# Substitutions in an antibody Fv directed at arsenate reductase

The target is arsenate reductase from Pseudomonadota: MYILYGIKNCDSVKKARSWLDKHALAYQFHDFRVDGLDRELVQTFMIKGDWEVLLNKRSTSWRQLDDTQKTDLNAEKAAALLLANPTLVKRPVLDAGENFFIGFNAETYQTLL

The starting Fv, numbered sequentially along each chain: VH: QVQLVESGGGVVQPGRSLRLSCAASGFTISGYNMHWVRQAPGKGLEWVALIVYILNFKYYADSVKGRFTISRDNSKNTVYLQVNTLRAEDTALYYCARSEKPSRGKIKFQLEYWGQGTLVTVSS VL: QSVLTQPPSVSAAPGQMVTISCSGSSSNIGSRRVSWYQHLPGTAPKLLIYDNKKRPSGIPDRFSGSKSGTSVTLGITGLQTGDEADYYCGTTELFRLSAVFGGGTKLTVL

Here is the predicted structure of the unmutated complex.
Amino acid sequence: MYILYGIKNCDSVKKARSWLDKHALAYQFHDFRVDGLDRELVQTFMIKGDWEVLLNKRSTSWRQLDDTQKTDLNAEKAAALLLANPTLVKRPVLDAGENFFIGFNAETYQTLL
Amino acid sequence: QVQLVESGGGVVQPGRSLRLSCAASGFTISGYNMHWVRQAPGKGLEWVALIVYILNFKYYADSVKGRFTISRDNSKNTVYLQVNTLRAEDTALYYCARSEKPSRGKIKFQLEYWGQGTLVTVSS
Amino acid sequence: QSVLTQPPSVSAAPGQMVTISCSGSSSNIGSRRVSWYQHLPGTAPKLLIYDNKKRPSGIPDRFSGSKSGTSVTLGITGLQTGDEADYYCGTTELFRLSAVFGGGTKLTVL
């Protein structure tokens, strides 16, 4: 059972759900705005993923951060930013157990088959 | 070449404490997941604790949670296991082991390198 | 009790082949990569097989791994007296970030 994380109305999340459904891969959907993004989940993302990839620097939320929040980034700062601003998480995140994919890419998702 | 050498075991009474050490050579521990695994007499391997490569996140087996504490000192390239409130069932040979951090979205928790172990005997 | 079930012992003569099974469930072996460890008396455990069937450098090809459904199998051909050891399957509980081992199988080479 996979877990797909994101925000329900996000285009990339919709693409990922369509791809998983088309290939009959079972998953639970976790919506950050409904189901939350707590410290334990951020910790899991930090452990399994690459925090430099997790941070969505193309988001409006990123652009709205002040310069002190963006300088001298490290894992500790990144975890704090993600916890405070769920829209900074690059969407979707797919936890496929032994694979952990950040963002939707049909080529990388193909390795699940 | 990668080596892990455990020390600090011994014979102790129930309720007492020990600090186990795992000295690493041939690599720097700060970039790796470090584990403790134990084997009680006549029993199989039991995973005990993990200190993760990032932010020193720590995880414990339910059997030791609240009593054992894993830590690392990167300047000494050494992992520790503080074993408190020891019980007879904690008697075991304690191994240190290494696994790699995730790479390219792939999780790697296989224990690639192990030490020789240090014996803890809890006896009245 | 381990959630991964192995026979407590197996035996065979030098030069023969033996298999060691490890049975689990859909939530562990069925969905996770499995490793095998060799534990020779008086030594450190050693990784034999990872990712169900891959051998680390230095492990001879007479050691093999396979996976079918919720079970994995370690195969050892051309048995040598030095193969006499305990063998453990292992997997990860990824949502709890912990490792799980089978109960172990003692291989005797007669």

All structures here are predicted, and every statement about binding is computed from them rather than measured.

Trial 1. VH I107F replaces a CDR-H3 isoleucine that lies against target Lys48 and Glu98 and shares a backbone hydrogen bond with the latter. With this substitution, predicted binding comes out far weaker than for the starting design, which remains the baseline. No reliable pose emerges, so contacts cannot explain the loss, though the larger ring may fit poorly among its present neighbours.

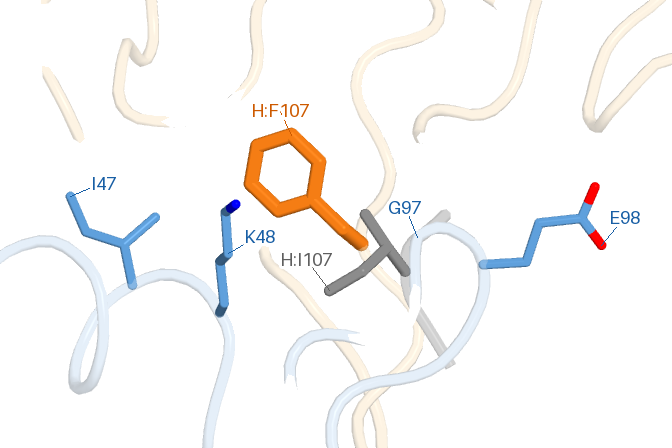
VH I107F near target Lys48 and Glu98, with the old side chain gray, the new one orange and target residues blue. In every panel, a dashed line is a polar contact in that particular model; only those that persist from model to model count as bonds in the text.

Trial 2. VL F95L exchanges a CDR-L3 ring resting on target Ile3 for a smaller, branched side chain. Relative to the baseline, it makes the modelled interaction much weaker. The placement of the Fv becomes uncertain, and hydrophobic character alone appears insufficient to stand in for the ring in this setting.

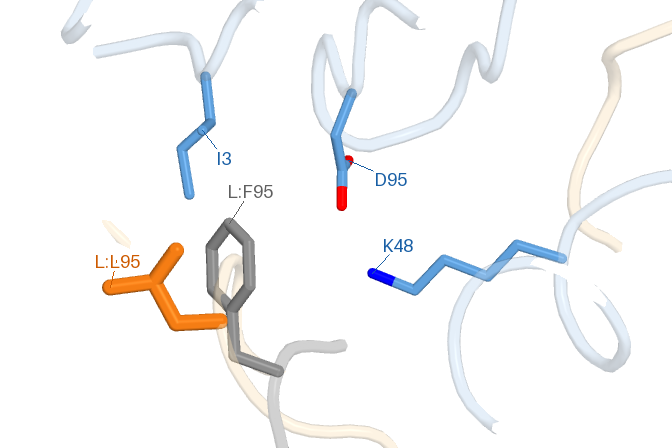
VL F95L with target Ile3, Lys48 and Asp95.

Trial 3. VH Y59M alters a CDR-H2 tyrosine that hydrogen-bonds to target Gln43 and lies against target Ile47. The predicted outcome is a large loss of affinity. The variant has no dependable pose, but methionine lacks both the hydroxyl and the flat ring, and either could matter.

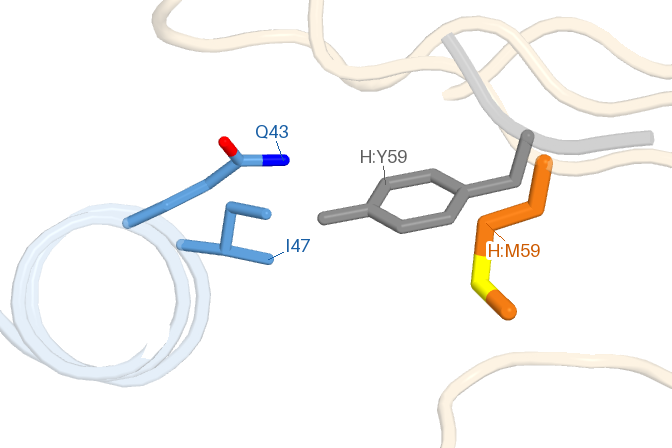
VH Y59M laid onto the baseline pose, beside target Gln43 and Ile47.

Trial 4. VH I107F + VL S31L pairs the phenylalanine of trial 1 with a change to a CDR-L1 serine that only grazes target Glu98. The pair is worth a look because it is predicted to impair binding severely. Again no clear pose forms, so the leucine does not appear to rescue the phenylalanine, and its own effect is unknown.

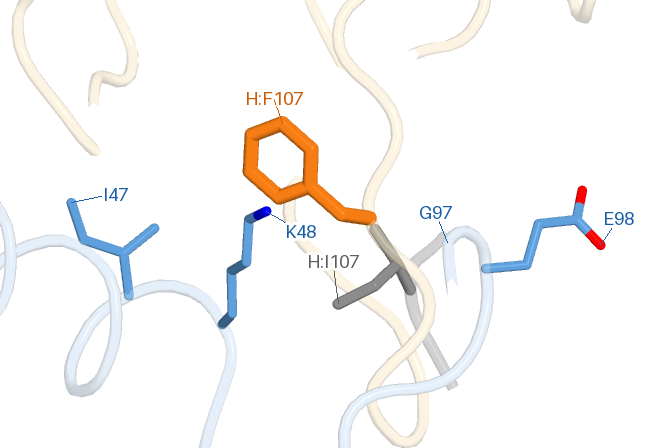
VH I107F with target Ile47, Lys48, Gly97 and Glu98.

Trial 5. VH G105D + VH K106G + VL L94T + VL F95K changes both third CDR loops. VH Gly105 bonds backbone to backbone with target Phe100, VH Lys106 brushes target Glu98, and VL Leu94 and Phe95 touch target Gly97 and Ile3, respectively. In the prediction, the set seems to hurt binding badly. No trustworthy contacts remain to inspect. Moving a glycine could alter the shapes available to CDR-H3, but no single substitution can be blamed.

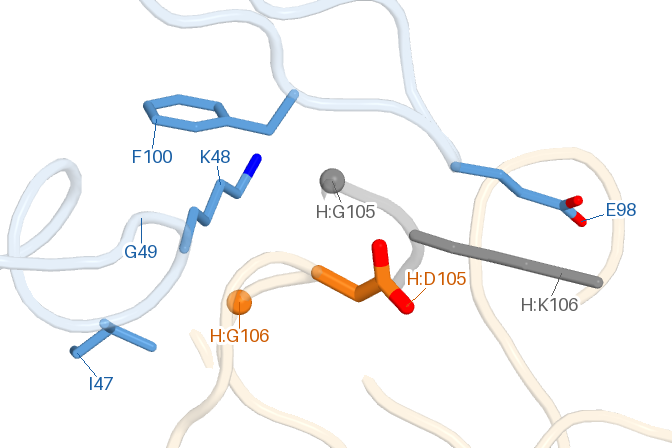
VH G105D + K106G near target Lys48, Glu98 and Phe100.

Trial 6. VL R32Y replaces a CDR-L1 arginine that lies against target Glu98. The direction of predicted binding is downward, and the starting design is still the baseline. The tyrosine hydrogen-bonds to target Lys48 and rests on target Gly97. In this background, those contacts may not repay the loss of a positive charge beside the glutamate.

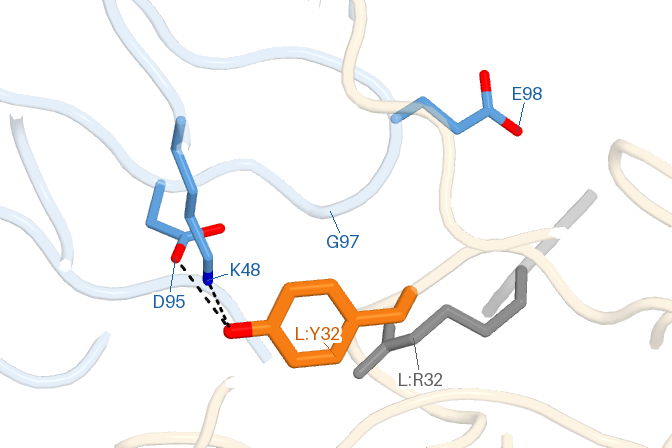
VL R32Y with target Lys48, Asp95, Gly97 and Glu98.

Trial 7. VH I107F + VH F109L + VL R32Y + VL R33S joins two earlier substitutions near target Glu98 with two new ones. VH Phe109 has no steady target contact, whereas VL Arg33 forms a salt bridge and a backbone hydrogen bond with that glutamate. With all four, predicted binding comes out stronger, and this design becomes the baseline. The pose shifts. VH Phe107 lies against target Ile47 and Lys48 and keeps the backbone bond to target Glu98. VL Tyr32 bonds to target Lys48 and touches target Gly97 and Glu98, while VL Ser33 holds the glutamate through hydrogen bonds. VH Leu109 makes no steady contact. Elsewhere, VH Arg104 gains a salt bridge to target Asp50 and VH Lys108 reaches target Glu98, while VH Tyr53 and Pro102 let go of target Ile47 and Lys48, respectively. Two substitutions that fare poorly alone thus belong to a favorable set, perhaps because the shifted pose accommodates their rings.

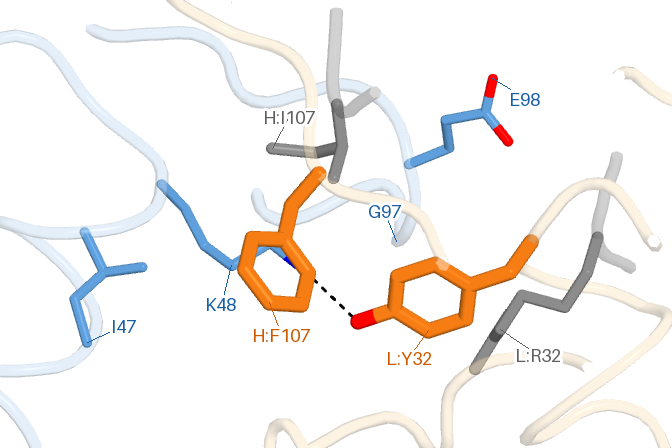
VH I107F + VL R32Y with target Ile47, Lys48, Gly97 and Glu98.

Trial 8. VH V52K puts lysine in place of a CDR-H2 valine that sits against target Ile47. Relative to the baseline, it makes the computed interaction far weaker and is dropped. No convincing pose is found. A long, charged side chain probably suits this hydrophobic contact poorly, since burying a charge without a partner is costly.

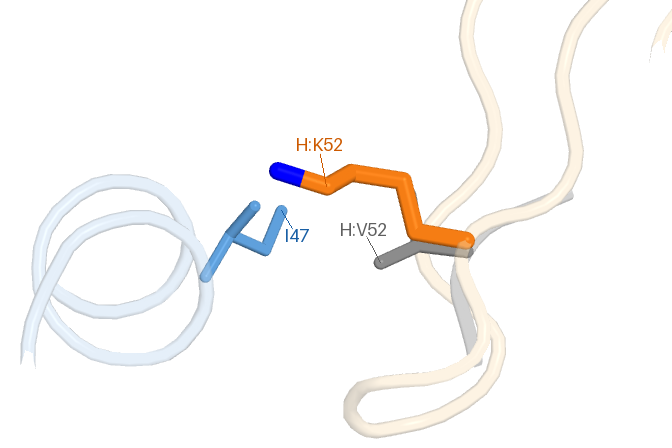
VH V52K laid onto the baseline pose, beside target Ile47.

Trial 9. VH G105A + VL S31Y enlarges two small residues. VH Gly105 bonds to the backbone of target Phe100, and VL Ser31 now bonds to the backbones of target Met1 and Glu98. The predicted outcome is a steep fall in affinity, so the baseline stands. The variant cannot be placed with any certainty. Added bulk may obstruct the close approach that backbone bonds require, at either position or both.

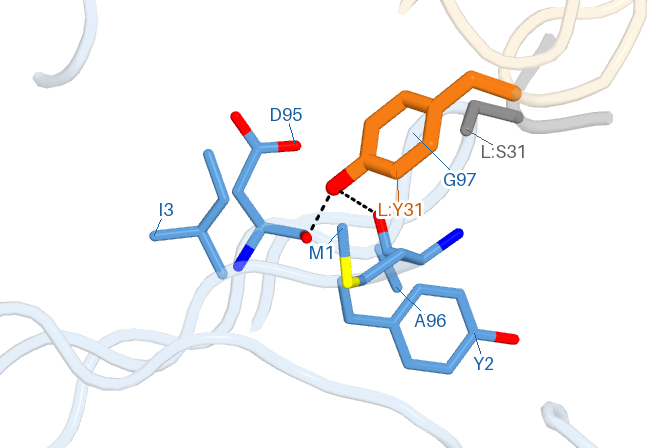
VL S31Y near target Met1, Ile3, Asp95 and Gly97.

Trial 10. VH I54V trims one carbon from a CDR-H2 isoleucine that touches target Met46, Ile47 and Ala75. It deserves a look because it leaves predicted binding about where it was. Valine retains only the contact with target Met46, which suggests that the extra reach contributes little. The baseline keeps isoleucine.

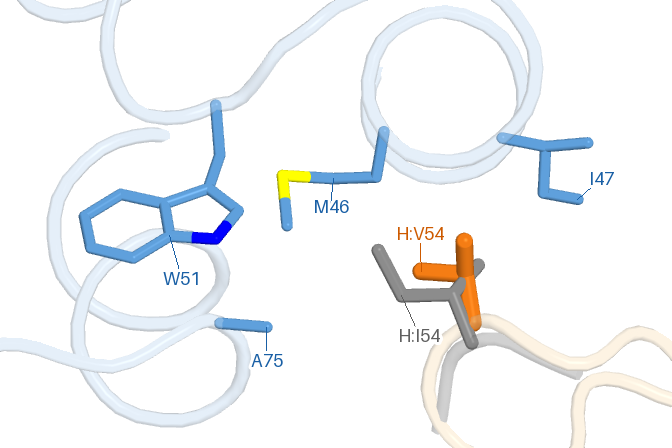
VH I54V with target Met46, Ile47, Trp51 and Ala75.

Trial 11. VH G31D adds an acidic side chain at a CDR-H1 position with no lasting target contact. In the prediction it seems to help binding, and it is carried forward. The aspartate makes no lasting contact either, so the contacts do not explain the gain. An effect on loop shape or overall charge is possible.

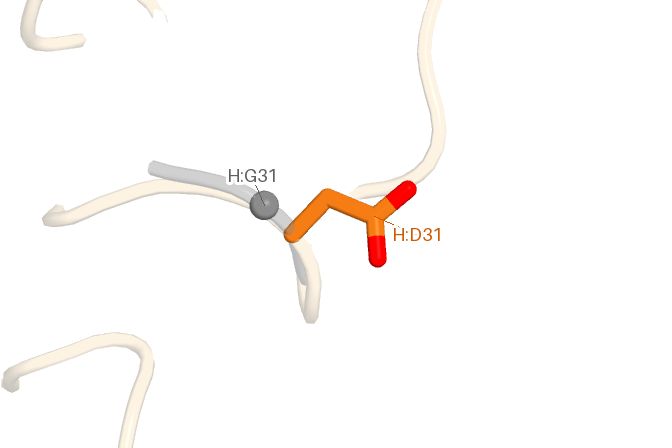
VH G31D, with no target residue close enough to be drawn.

Trial 12. VH F57Y + VL S33D adds a hydroxyl to a CDR-H2 ring lying against target Gln43 and Ile47, and replaces the serine that hydrogen-bonds to target Glu98. The direction of predicted binding is sharply downward, and neither substitution is kept. VH Tyr57 preserves the ring's contacts and adds target Met46, and VH Gly105 gains a backbone bond to target Lys48. VL Asp33, however, loses the hydrogen bonds and sets a negative charge beside target Glu98, against which VH Lys108 no longer packs. Repulsion is the likelier cause, although the two substitutions are not tested separately.

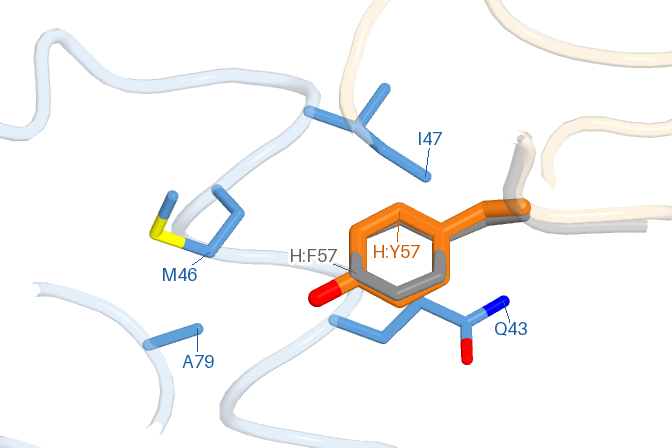
VH F57Y with target Gln43, Met46, Ile47 and Ala79.

Trial 13. VH R104K exchanges the CDR-H3 arginine that forms a salt bridge with target Asp50 for another basic residue. With lysine, modelled binding comes out stronger, and the substitution joins the baseline. The salt bridge persists, and neighbouring VH Gly105 gains a backbone hydrogen bond to target Lys48. The slimmer side chain may let the loop settle more closely while preserving the charge pair.

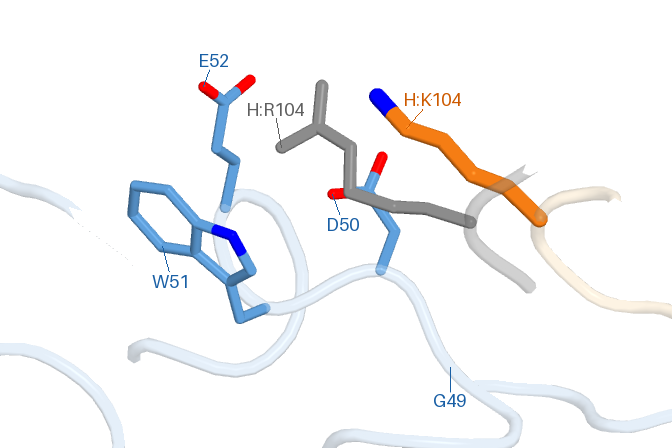
VH R104K with target Gly49, Asp50, Trp51 and Glu52.

Trial 14. VL L94D + F95R replaces two hydrophobic CDR-L3 residues with charged ones. In the baseline, VL Leu94 touches target Met1 and Ile3, and VL Phe95 touches target Ile3 and Gln28. Relative to that design, the pair makes the predicted interaction stronger, and both are kept. VL Asp94 sits near the like-charged target Asp95, and VL Arg95 only skims target Ile3. VL Leu97 gains contact with target Lys48, but VH Lys108 loses a salt bridge to target Glu98 and VL Ser31 loses its bond to target Met1. These contacts do not readily account for the gain.

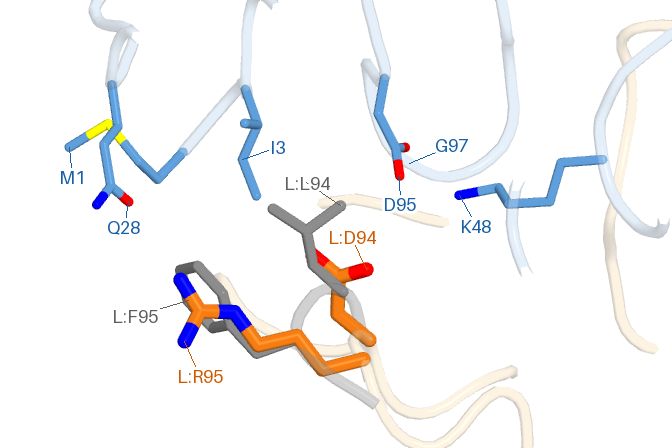
VL L94D + F95R near target Met1, Ile3, Gln28 and Asp95.

The best design carries VH G31D + R104K + I107F + F109L and VL R32Y + R33S + L94D + F95R. It has a well-defined modelled interface and is predicted to bind far better than the starting Fv.

Its sequence is: VH: QVQLVESGGGVVQPGRSLRLSCAASGFTISDYNMHWVRQAPGKGLEWVALIVYILNFKYYADSVKGRFTISRDNSKNTVYLQVNTLRAEDTALYYCARSEKPSKGKFKLQLEYWGQGTLVTVSS VL: QSVLTQPPSVSAAPGQMVTISCSGSSSNIGSYSVSWYQHLPGTAPKLLIYDNKKRPSGIPDRFSGSKSGTSVTLGITGLQTGDEADYYCGTTEDRRLSAVFGGGTKLTVL

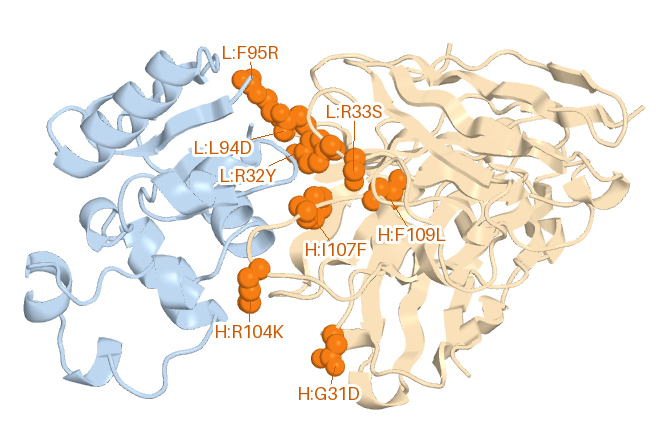
The whole final complex, with the target pale blue, the Fv pale orange and side chains that differ from the start as orange spheres.

Against this target, the predictions favor hydrophobic and aromatic cover for target Ile47, supplied by VH Val52, Ile54, Phe57, Tyr59 and Phe107 and by VL Leu97. VH Tyr59 also bonds to target Gln43. Valine is tolerated at VH position 54, but lysine at VH 52 and methionine at VH 59 are strongly disfavored.

They also favor hydrogen bonds around target Lys48, Glu98 and Phe100, many through the backbone. Small residues serve at VH Gly105, VL Ser31 and VL Ser33, alongside VL Tyr32, while lysine is preferred to arginine at VH 104, facing target Asp50. Bulk at VH 105 or VL 31 and an acid at VL 33 are best avoided, though that evidence comes from combined substitutions.

Other preferences are indirect or depend on context. Aspartate at VH 31 is favored without any steady target contact. VH Phe107 and VL Tyr32 are favored in company with VH Leu109 and VL Ser33, and VL Asp94 and Arg95 as a pair in the remodelled interface, so the predictions support keeping each set together.